# Tuning an antibody against a MarR family regulator

The target is a MarR family transcriptional regulator from Bacillaceae, and the binder is an antibody Fv.

Target sequence: MSYEEYRVFLKLLGKLDFENYIRVTQTEIAKELGMKQPSVARAIKGLLEQDIIRKGPKVGNSNTYRLNPMIGHKGQGINKTKKEYEHLKRIK

Starting design: VH: EVQLVESGGGLVQPGGSLRLSCAASGYSINLRSLHWVRQAPGKGLEWVGMILLSLGIIRFNPNFKDRFTISADTSKNTAYLQMNSLRAEDTAVYYCATIDIDVSYFDYWGQGTLVTVSS VL: DIQMTQSPSSLSASVGDRVTITCKSSQSITDSIYGVNFLAWYQQKPGKAPKLLIYWASYLASGVPSRFSGSGSGTDFTLTISSLQPEDFATYYCQQDFSGVITFGQGTKVEIK

This is the structural model for those sequences.
């Protein structure tokens, strides 16, 4: 996972509901992270391609994403995923 | 086009071991979770487990009590199901499957490989 | 784990019949905030791998005929075939992915009468 993908992923994790859904615009993510919109779009595409997040149906005009349920529910697997990523980052 | 091909099935005695392969083409196994699903003769579908290579995550149906392991060789674009301490109830057709990233459900399946555990 | 129970286990029907299959989960598989249903339906013919029919309870997969429809929420879900065709004689499975452990219903066999 690239650094830009990791930044977007952590932001999305902070937006999860208790059912691991995220309702967000890419513009909102870009503003909150100080990233350009094309960089956010590439990061989301990479996360989707890696099956880290999955698409959900639109709710109103907003895209929805969910955490791959194999990674865990909100509050169940999130700290383990962060810990595993930070250990990998320190090693290489 | 996405294709999955299982191999390695056959006849094995109870208590034995067998390794199944799932060779993927049309995509990289780094890009999607890869799942094993089995079906005993005349019975329904049972999820066995999965590997998500990008995070190094492996999950199993709890019913398998650590008898199975899942691994992958990215250089061969192939996933493996290692089955140990086999029992008669493990007799089944074993499928590998992956999701379509636009719908997030199993839209791609292999043809299956038969494992027979004879008593 | 979430148990998925299908009804009926089998049925006999004629070409042109309306067929209804139900799937019941042991707990809600609907997102409580947005109402998203984590349910899929698969069709399987003898000797073949399953084929995805419906995802998110009601969305038709690509290439699936419009005579197939899905509905429901919470714990109760329905697959409907509005006018059964000869190629629809198969076994149908529901599947949940609400939890990190995927489970399938036991299947419903649709047979020619």
């Amino acid at each position: 996972m690239s650094y830009e993908e990791y930044r977007v992923f952590l932001k999305l994790l902070g937006k999860l509901d208790f059912e691991n859904y995220i309702r967000v615009t890419q513009t909102e993510i870009a503003k909150e992270l100080g990233m350009k919109q094309p960089s956010v779009a590439r990061a989301i595409k990479g996360l989707l391609e890696q099956d880290i997040i999955r698409k959900g149906p639109k709710v109103g005009n907003s895209n929805t994403y969910r955490l791959n349920p194999m990674i865990g529910h909100k509050g169940q697997g999130i700290n383990k995923t962060k810990k595993e990523y930070e250990h990998l980052k320190r090693i290489k | 086009e996405v294709q999955l091909v299982e191999s390695g099935g056959g006849l094995v005695q109870p208590g034995g071991s067998l390794r199944l392969s799932c060779a993927a083409s049309g995509y990289s196994i780094n890009l999607r979770s890869l799942h094993w699903v089995r079906q005993a003769p005349g019975k329904g579908l049972e999820w066995v487990g999965m590997i998500l290579l990008s995070l190094g995550i492996i999950r199993f149906n709890p019913n398998f009590k650590d008898r199975f392991t899942i691994s992958a060789d990215t250089s061969k674009n192939t996933a493996y199901l290692q089955m140990n301490s086999l029992r008669a109830e493990d007799t089944a057709v074993y499928y590998c499957a992956t999701i379509d990233i636009d719908v997030s459900y199993f839209d791609y399946w292999g043809q299956g490989t038969l494992v027979t555990v004879s008593s | 784990d979430i148990q998925m129970t299908q009804s009926p286990s089998s049925l006999s029907a004629s070409v042109g019949d309306r067929v209804t299959i139900t799937c019941k989960s042991s707990q809600s598989i609907t997102d409580s905030i947005y109402g998203v249903n984590f349910l899929a339906w698969y069709q399987q013919k003898p000797g073949k791998a399953p084929k995805l029919l419906i995802y998110w309870a009601s969305y038709l997969a690509s290439g699936v005929p419009s005579r197939f429809s899905g509905s429901g929420s919470g714990t109760d879900f329905t697959l409907t075939i509005s006018s059964l065709q000869p190629e629809d004689f198969a076994t149908y499975y529901c599947q949940q992915d609400f939890s990190g452990v995927i489970t399938f219903g036991q299947g419903t066999k649709v047979e020619i009468k």

Binder residues are labelled HC (heavy chain) or LC (light chain), and unlabelled residues belong to the target. Numbering runs sequentially along each chain.

At the start, the heavy chain covers Q50, D51 and I52 and surrounds M70 and I71 with mostly nonpolar side chains. The light chain lays aromatic rings against Y21 and P57, while LC D97 forms a salt bridge with R66.

All structures and binding outcomes here come from computation, not experiment. Each mutant is built on, and compared with, the best design so far, called the reference.

## 1. HC L31R, LC D31T, LC Y34F

HC L31 makes a backbone hydrogen bond with Q50. LC D31 rests on Y21 near the acidic D17 and E19, and LC Y34 contacts Y21, R23 and V59.

Predicted binding is much stronger, and this mutant becomes the reference. HC R31 adds a salt bridge with E5 and another hydrogen bond to Q50. LC T31 sits against E19, and LC F34 keeps the tyrosine's contacts. Better charge matching in both chains probably outweighs a lost salt bridge between HC D102 and K55.

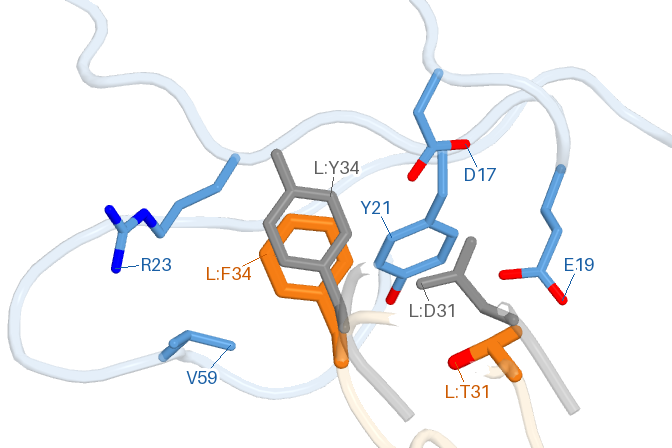
LC Y34F and LC D31T near D17, E19, Y21, R23 and V59, with old side chains gray, new ones orange and target residues blue. The close-ups each come from a single predicted structure, whose polar contacts are dashed; the text counts only contacts that most of the models share.

## 2. HC H35E, HC R59E, LC I33N

HC H35 and HC R59 both touch M70, with the arginine also hydrogen-bonding to its backbone. LC I33 lies against D17 and F18.

The mutant is expected to be a weaker binder. HC E59 gains a salt bridge with K74 and LC N33 a hydrogen bond to D17. However, the bond to M70 disappears and HC E35 puts negative charge beside D51, which likely costs more.

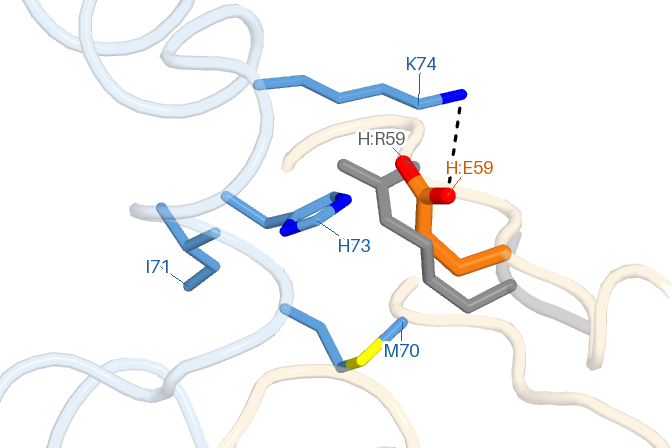
HC R59E with M70, I71, H73 and K74.

## 3. HC S54K, HC L55H, HC I99Q

HC S54 hydrogen-bonds to Q50, HC L55 nestles against I52 and I71, and HC I99 contacts D51.

These replacements are predicted to be very damaging. No reliable binding position emerges, so new contacts cannot be read. Making two hydrophobic contact residues polar is one possible cause.

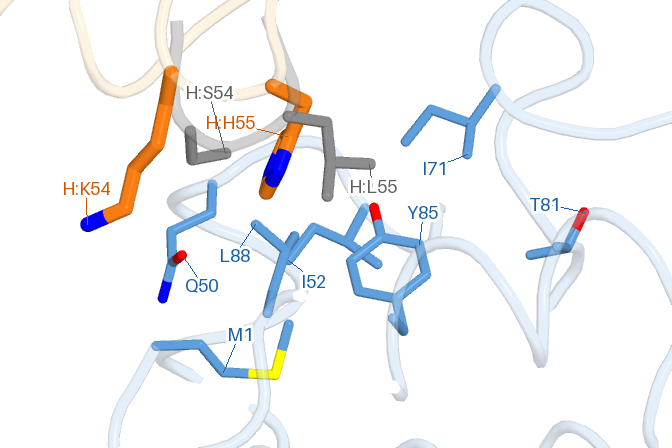
HC L55H and HC S54K near Q50, I52 and I71.

## 4. HC R31L, HC L55D, LC F34S

HC R31 engages E5 and Q50, HC L55 meets I52 and I71, and LC F34 covers Y21, R23 and V59.

Predicted binding is far weaker, and the antibody's placement becomes uncertain. Plausibly, too much goes at once: a salt bridge, an aromatic surface and a nonpolar partner for the two isoleucines.

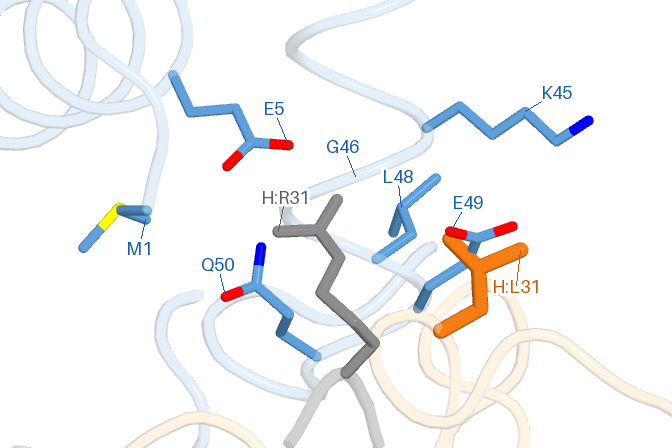
HC R31L, laid onto the earlier design's pose, near E5, E49 and Q50.

## 5. HC R32V, HC I99T, HC S104L

HC R32 grazes E49 and Q50, and HC I99 touches D51. HC S104 lies against R54 and hydrogen-bonds to the K55 backbone.

This combination is expected to hurt badly. The modelled complex is again too uncertain to interpret, although leucine cannot offer the hydroxyl that serine holds near the target's strand.

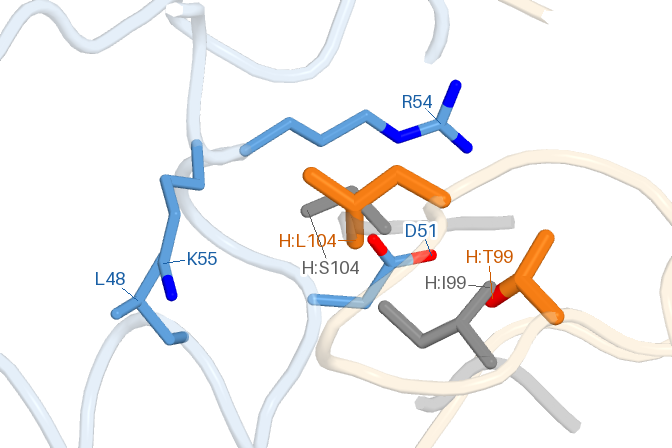
HC S104L and HC I99T with L48, D51, R54 and K55.

## 6. HC I101S, LC I33K, LC F98Y

HC I101 contacts K45, L48 and E49, LC I33 contacts D17 and F18, and LC F98 brushes R66 and P69.

The mutant is expected to be a stronger binder and takes over as the reference. HC S101 still meets L48 and E49, while LC K33 and LC Y98 touch the target only lightly. HC R31 loses its backbone bond to Q50. The contacts do not explain the gain, though lysine near D17 and E19 may offer some attraction.

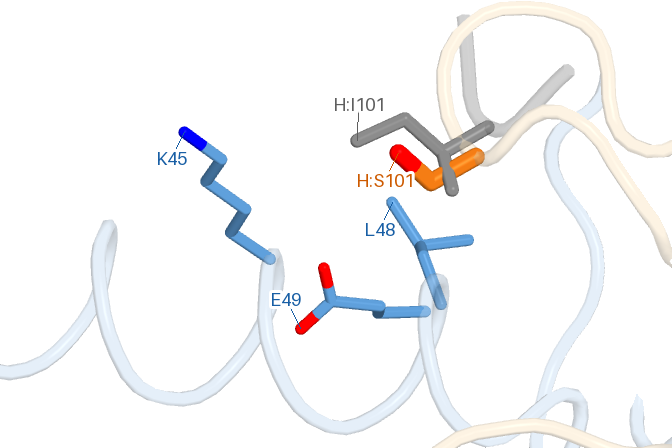
HC I101S beside K45, L48 and E49.

## 7. HC R59Y, HC D102N, LC S99Y

HC R59 hydrogen-bonds to the M70 backbone. HC D102 only skims K55, as LC S99 does P69.

Predicted binding is weaker. LC Y99 reaches K74 and HC N102 remains peripheral. HC Y59 touches M70 without the hydrogen bond, and HC L55 loses I71. As in mutant 2, the arginine's hold on the backbone seems to be missed.

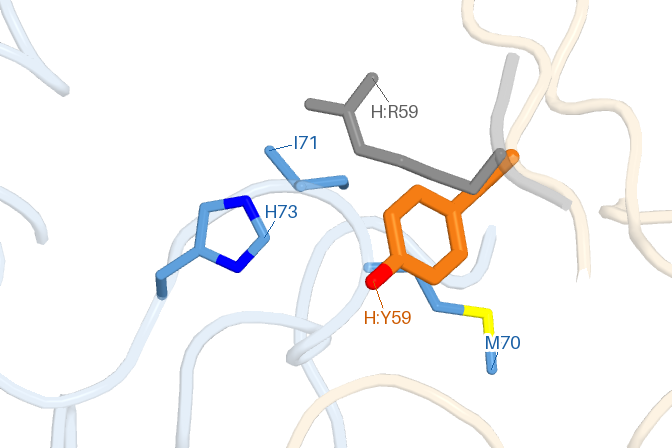
HC R59Y next to M70, I71 and H73.

## 8. HC L34I, HC V103T, HC D107Y

None of HC L34, HC V103 or HC D107 touches the target consistently.

The replacements are predicted to be advantageous, and all three enter the reference. HC T103 just reaches K55, the other two stay out of contact, and LC Y98 gains a backbone hydrogen bond to R66. The benefit may be indirect, perhaps through loop shape.

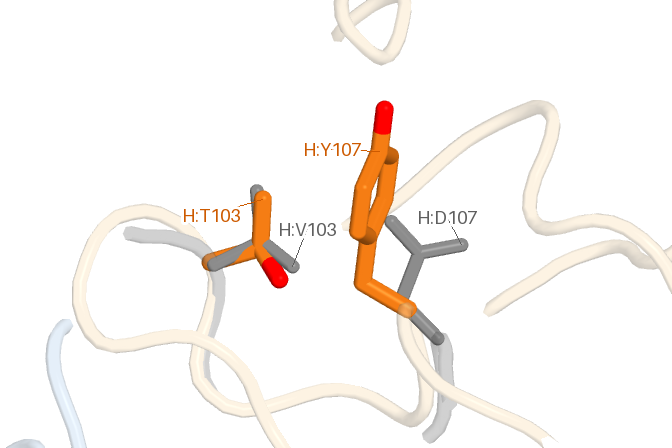
HC V103T and HC D107Y, with no target residue close enough to draw.

## 9. HC S104E, LC V36W, LC S99V

HC S104 sits at R54 and K55, LC V36 meets Y21 and P57, and LC S99 barely reaches P69.

The mutant is expected to be a much weaker binder. LC W36 extends to G56 and T64, and LC V99 stays marginal. HC E104 keeps the bond to K55 but brings its charge near D51. Hydrogen bonds vanish between HC H35 and D51, LC W56 and K55, and LC Y98 and R66, suggesting that repulsion or extra bulk disturbs the fit.

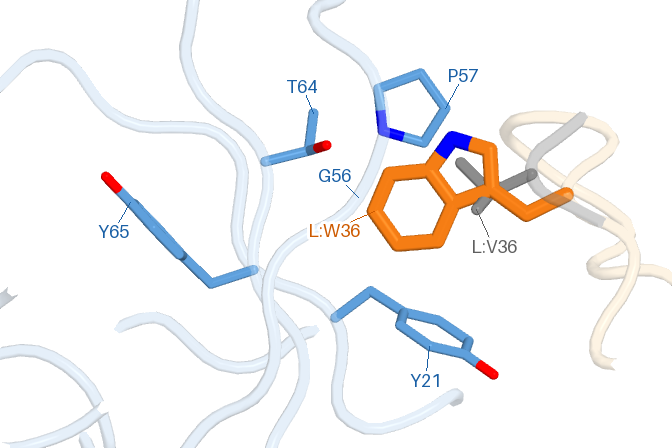
LC V36W among Y21, G56, P57 and T64.

## 10. HC N30E, HC L55F, HC S104D

HC N30 grazes Q50, HC L55 contacts I52 and I71, and HC S104 contacts R54 and K55.

Predicted binding is considerably weaker. HC F55 additionally reaches M1, F9, T81 and Y85, HC D104 keeps the serine's contacts, and HC E30 has no steady partner. Meanwhile, HC H35 loses its bond to D51 and HC L52 loses I52. The larger ring may gain its contacts at its neighbors' expense.

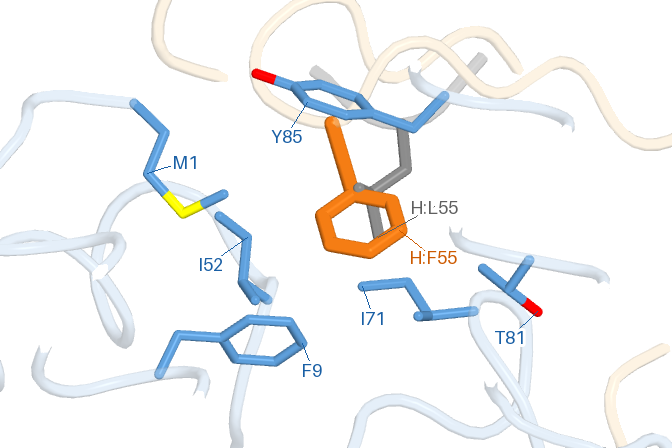
HC L55F with M1, F9, I52, I71, T81 and Y85.

## 11. HC S54R, HC S104T, LC Y98P

All three original residues make hydrogen bonds: HC S54 to Q50, HC S104 to K55, and LC Y98, through its backbone, to R66.

The set is predicted to be highly damaging. HC T104 preserves its bond, but HC R54 and LC P98 do not. HC R31 also abandons E5 and Q50 for E49. A second arginine may crowd the area around Q50.

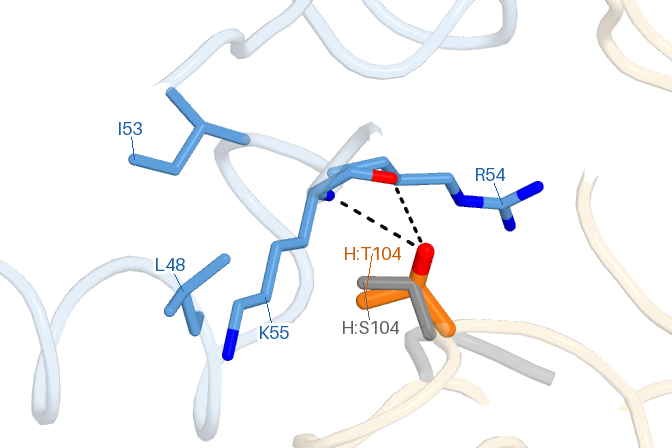
HC S104T near L48, I53, R54 and K55.

## 12. HC H35L, HC S104E, LC W56I

HC H35 hydrogen-bonds to D51 and touches M70. HC S104 and LC W56 both bond to the K55 backbone, and the tryptophan also covers G56 and P57.

These replacements are expected to hurt severely, and no dependable pose is found. Leucine and isoleucine lack side-chain hydrogen bond donors, which may contribute.

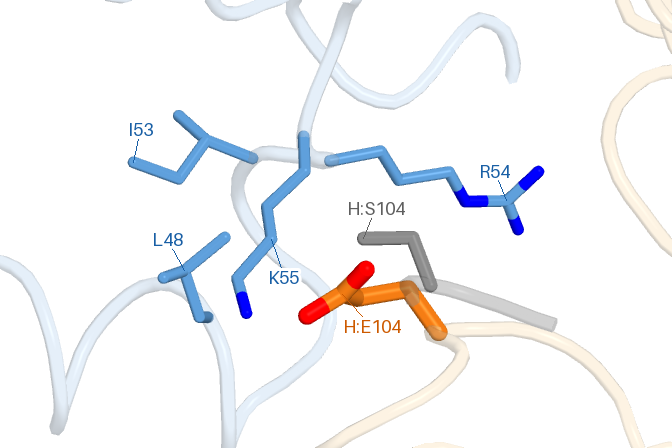
HC S104E alongside L48, I53, R54 and K55.

## 13. HC I57W, LC F34Y, LC V36Y

HC I57 touches I71. LC F34 meets Y21, R23 and V59, and LC V36 meets Y21 and P57.

The mutant is expected to be a weaker binder. HC W57 and LC Y36 add hydrogen bonds to the backbones of M70 and K58, respectively, and LC Y34 keeps the same partners. Yet LC Y36 leaves Y21 and LC Y98 loses its bond to R66, so the bulkier rings may shift the light chain.

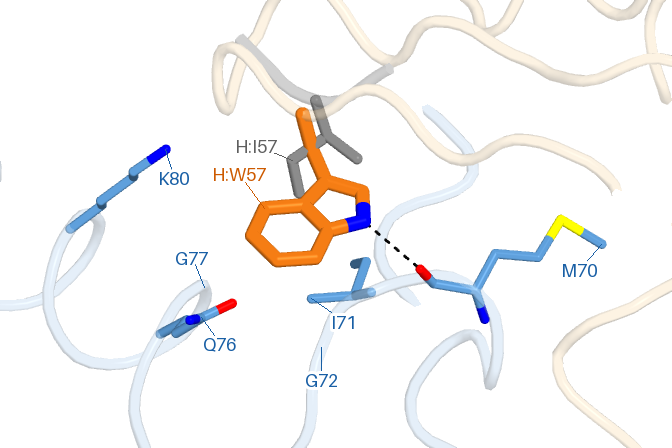
HC I57W near M70, I71, Q76 and G77.

## 14. HC S101K, HC D102W, LC Y98E

HC S101 rests on L48 and E49, HC D102 brushes K55, and LC Y98 makes its backbone bond to R66.

Predicted binding is weaker. LC E98 trades that bond for a salt bridge with K74, and HC W102 hardly touches K55. HC K101 approaches the like-charged K45, and HC H35 loses its bond to D51. The repulsion and lost bonds probably dominate.

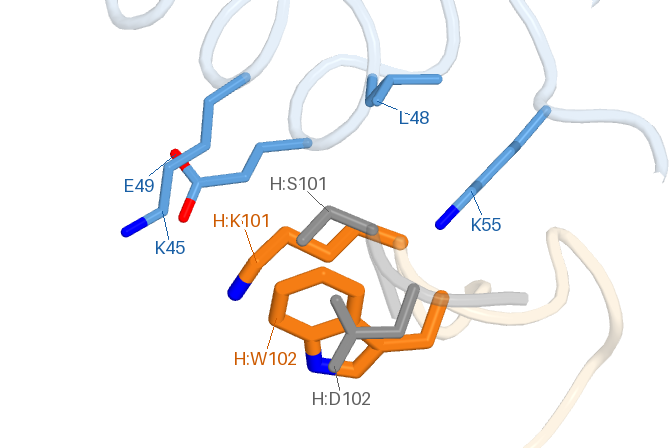
HC S101K and HC D102W with K45, L48, E49 and K55.

## 15. HC L55V, HC S104V, LC Y59T

HC L55 contacts I52 and I71, HC S104 bonds to the K55 backbone, and LC Y59 lies on P57.

The mutant is expected to be a far weaker binder. HC V55 retains both isoleucines, but HC V104 cannot make the serine's hydrogen bond and LC T59 loses P57. Both losses likely loosen the hold on this stretch.

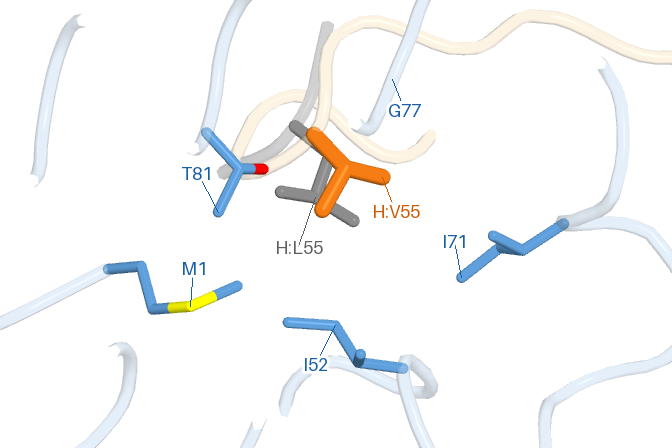
HC L55V near I52, I71 and T81.

## The resulting design

Mutant 8 is the best overall, with a confidently modelled interface and much stronger predicted binding than the start. It carries HC L31R, HC L34I, HC I101S, HC V103T, HC D107Y, LC D31T, LC I33K, LC Y34F and LC F98Y.

Final design: VH: EVQLVESGGGLVQPGGSLRLSCAASGYSINRRSIHWVRQAPGKGLEWVGMILLSLGIIRFNPNFKDRFTISADTSKNTAYLQMNSLRAEDTAVYYCATIDSDTSYFYYWGQGTLVTVSS VL: DIQMTQSPSSLSASVGDRVTITCKSSQSITTSKFGVNFLAWYQQKPGKAPKLLIYWASYLASGVPSRFSGSGSGTDFTLTISSLQPEDFATYYCQQDYSGVITFGQGTKVEIK

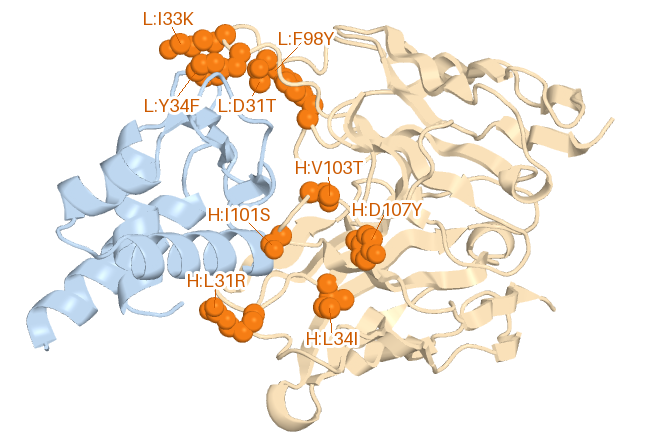
The whole final complex, with the target pale blue, the binder pale orange and side chains that differ from the start as orange spheres.

## What this target wants

Because replacements always come in threes, individual preferences are inferences. The predictions favor a nonpolar cradle for I52, M70 and I71, formed by HC W47, HC M50, HC L52, HC L55 and HC I57. Across the interface, they favor rings at LC F34, LC F38, LC W56 and LC Y59 against Y21 and P57.

Polar partners complete the fit: HC R31 for E5 and Q50, HC S54 for Q50, HC S33 and HC H35 for D51, HC R59 for the M70 backbone, HC S104 for the K55 backbone, and LC D97 for R54 and R66.

The predictions disfavor added acids near D51, an acid at LC position 31 beside D17 and E19, and positive charge beside K45. Every mutant that replaces HC L55 or HC S104 has much weaker predicted binding, so leucine and serine are the safest choices there. Avoid bulky additions that gain new contacts while existing hydrogen bonds slip away.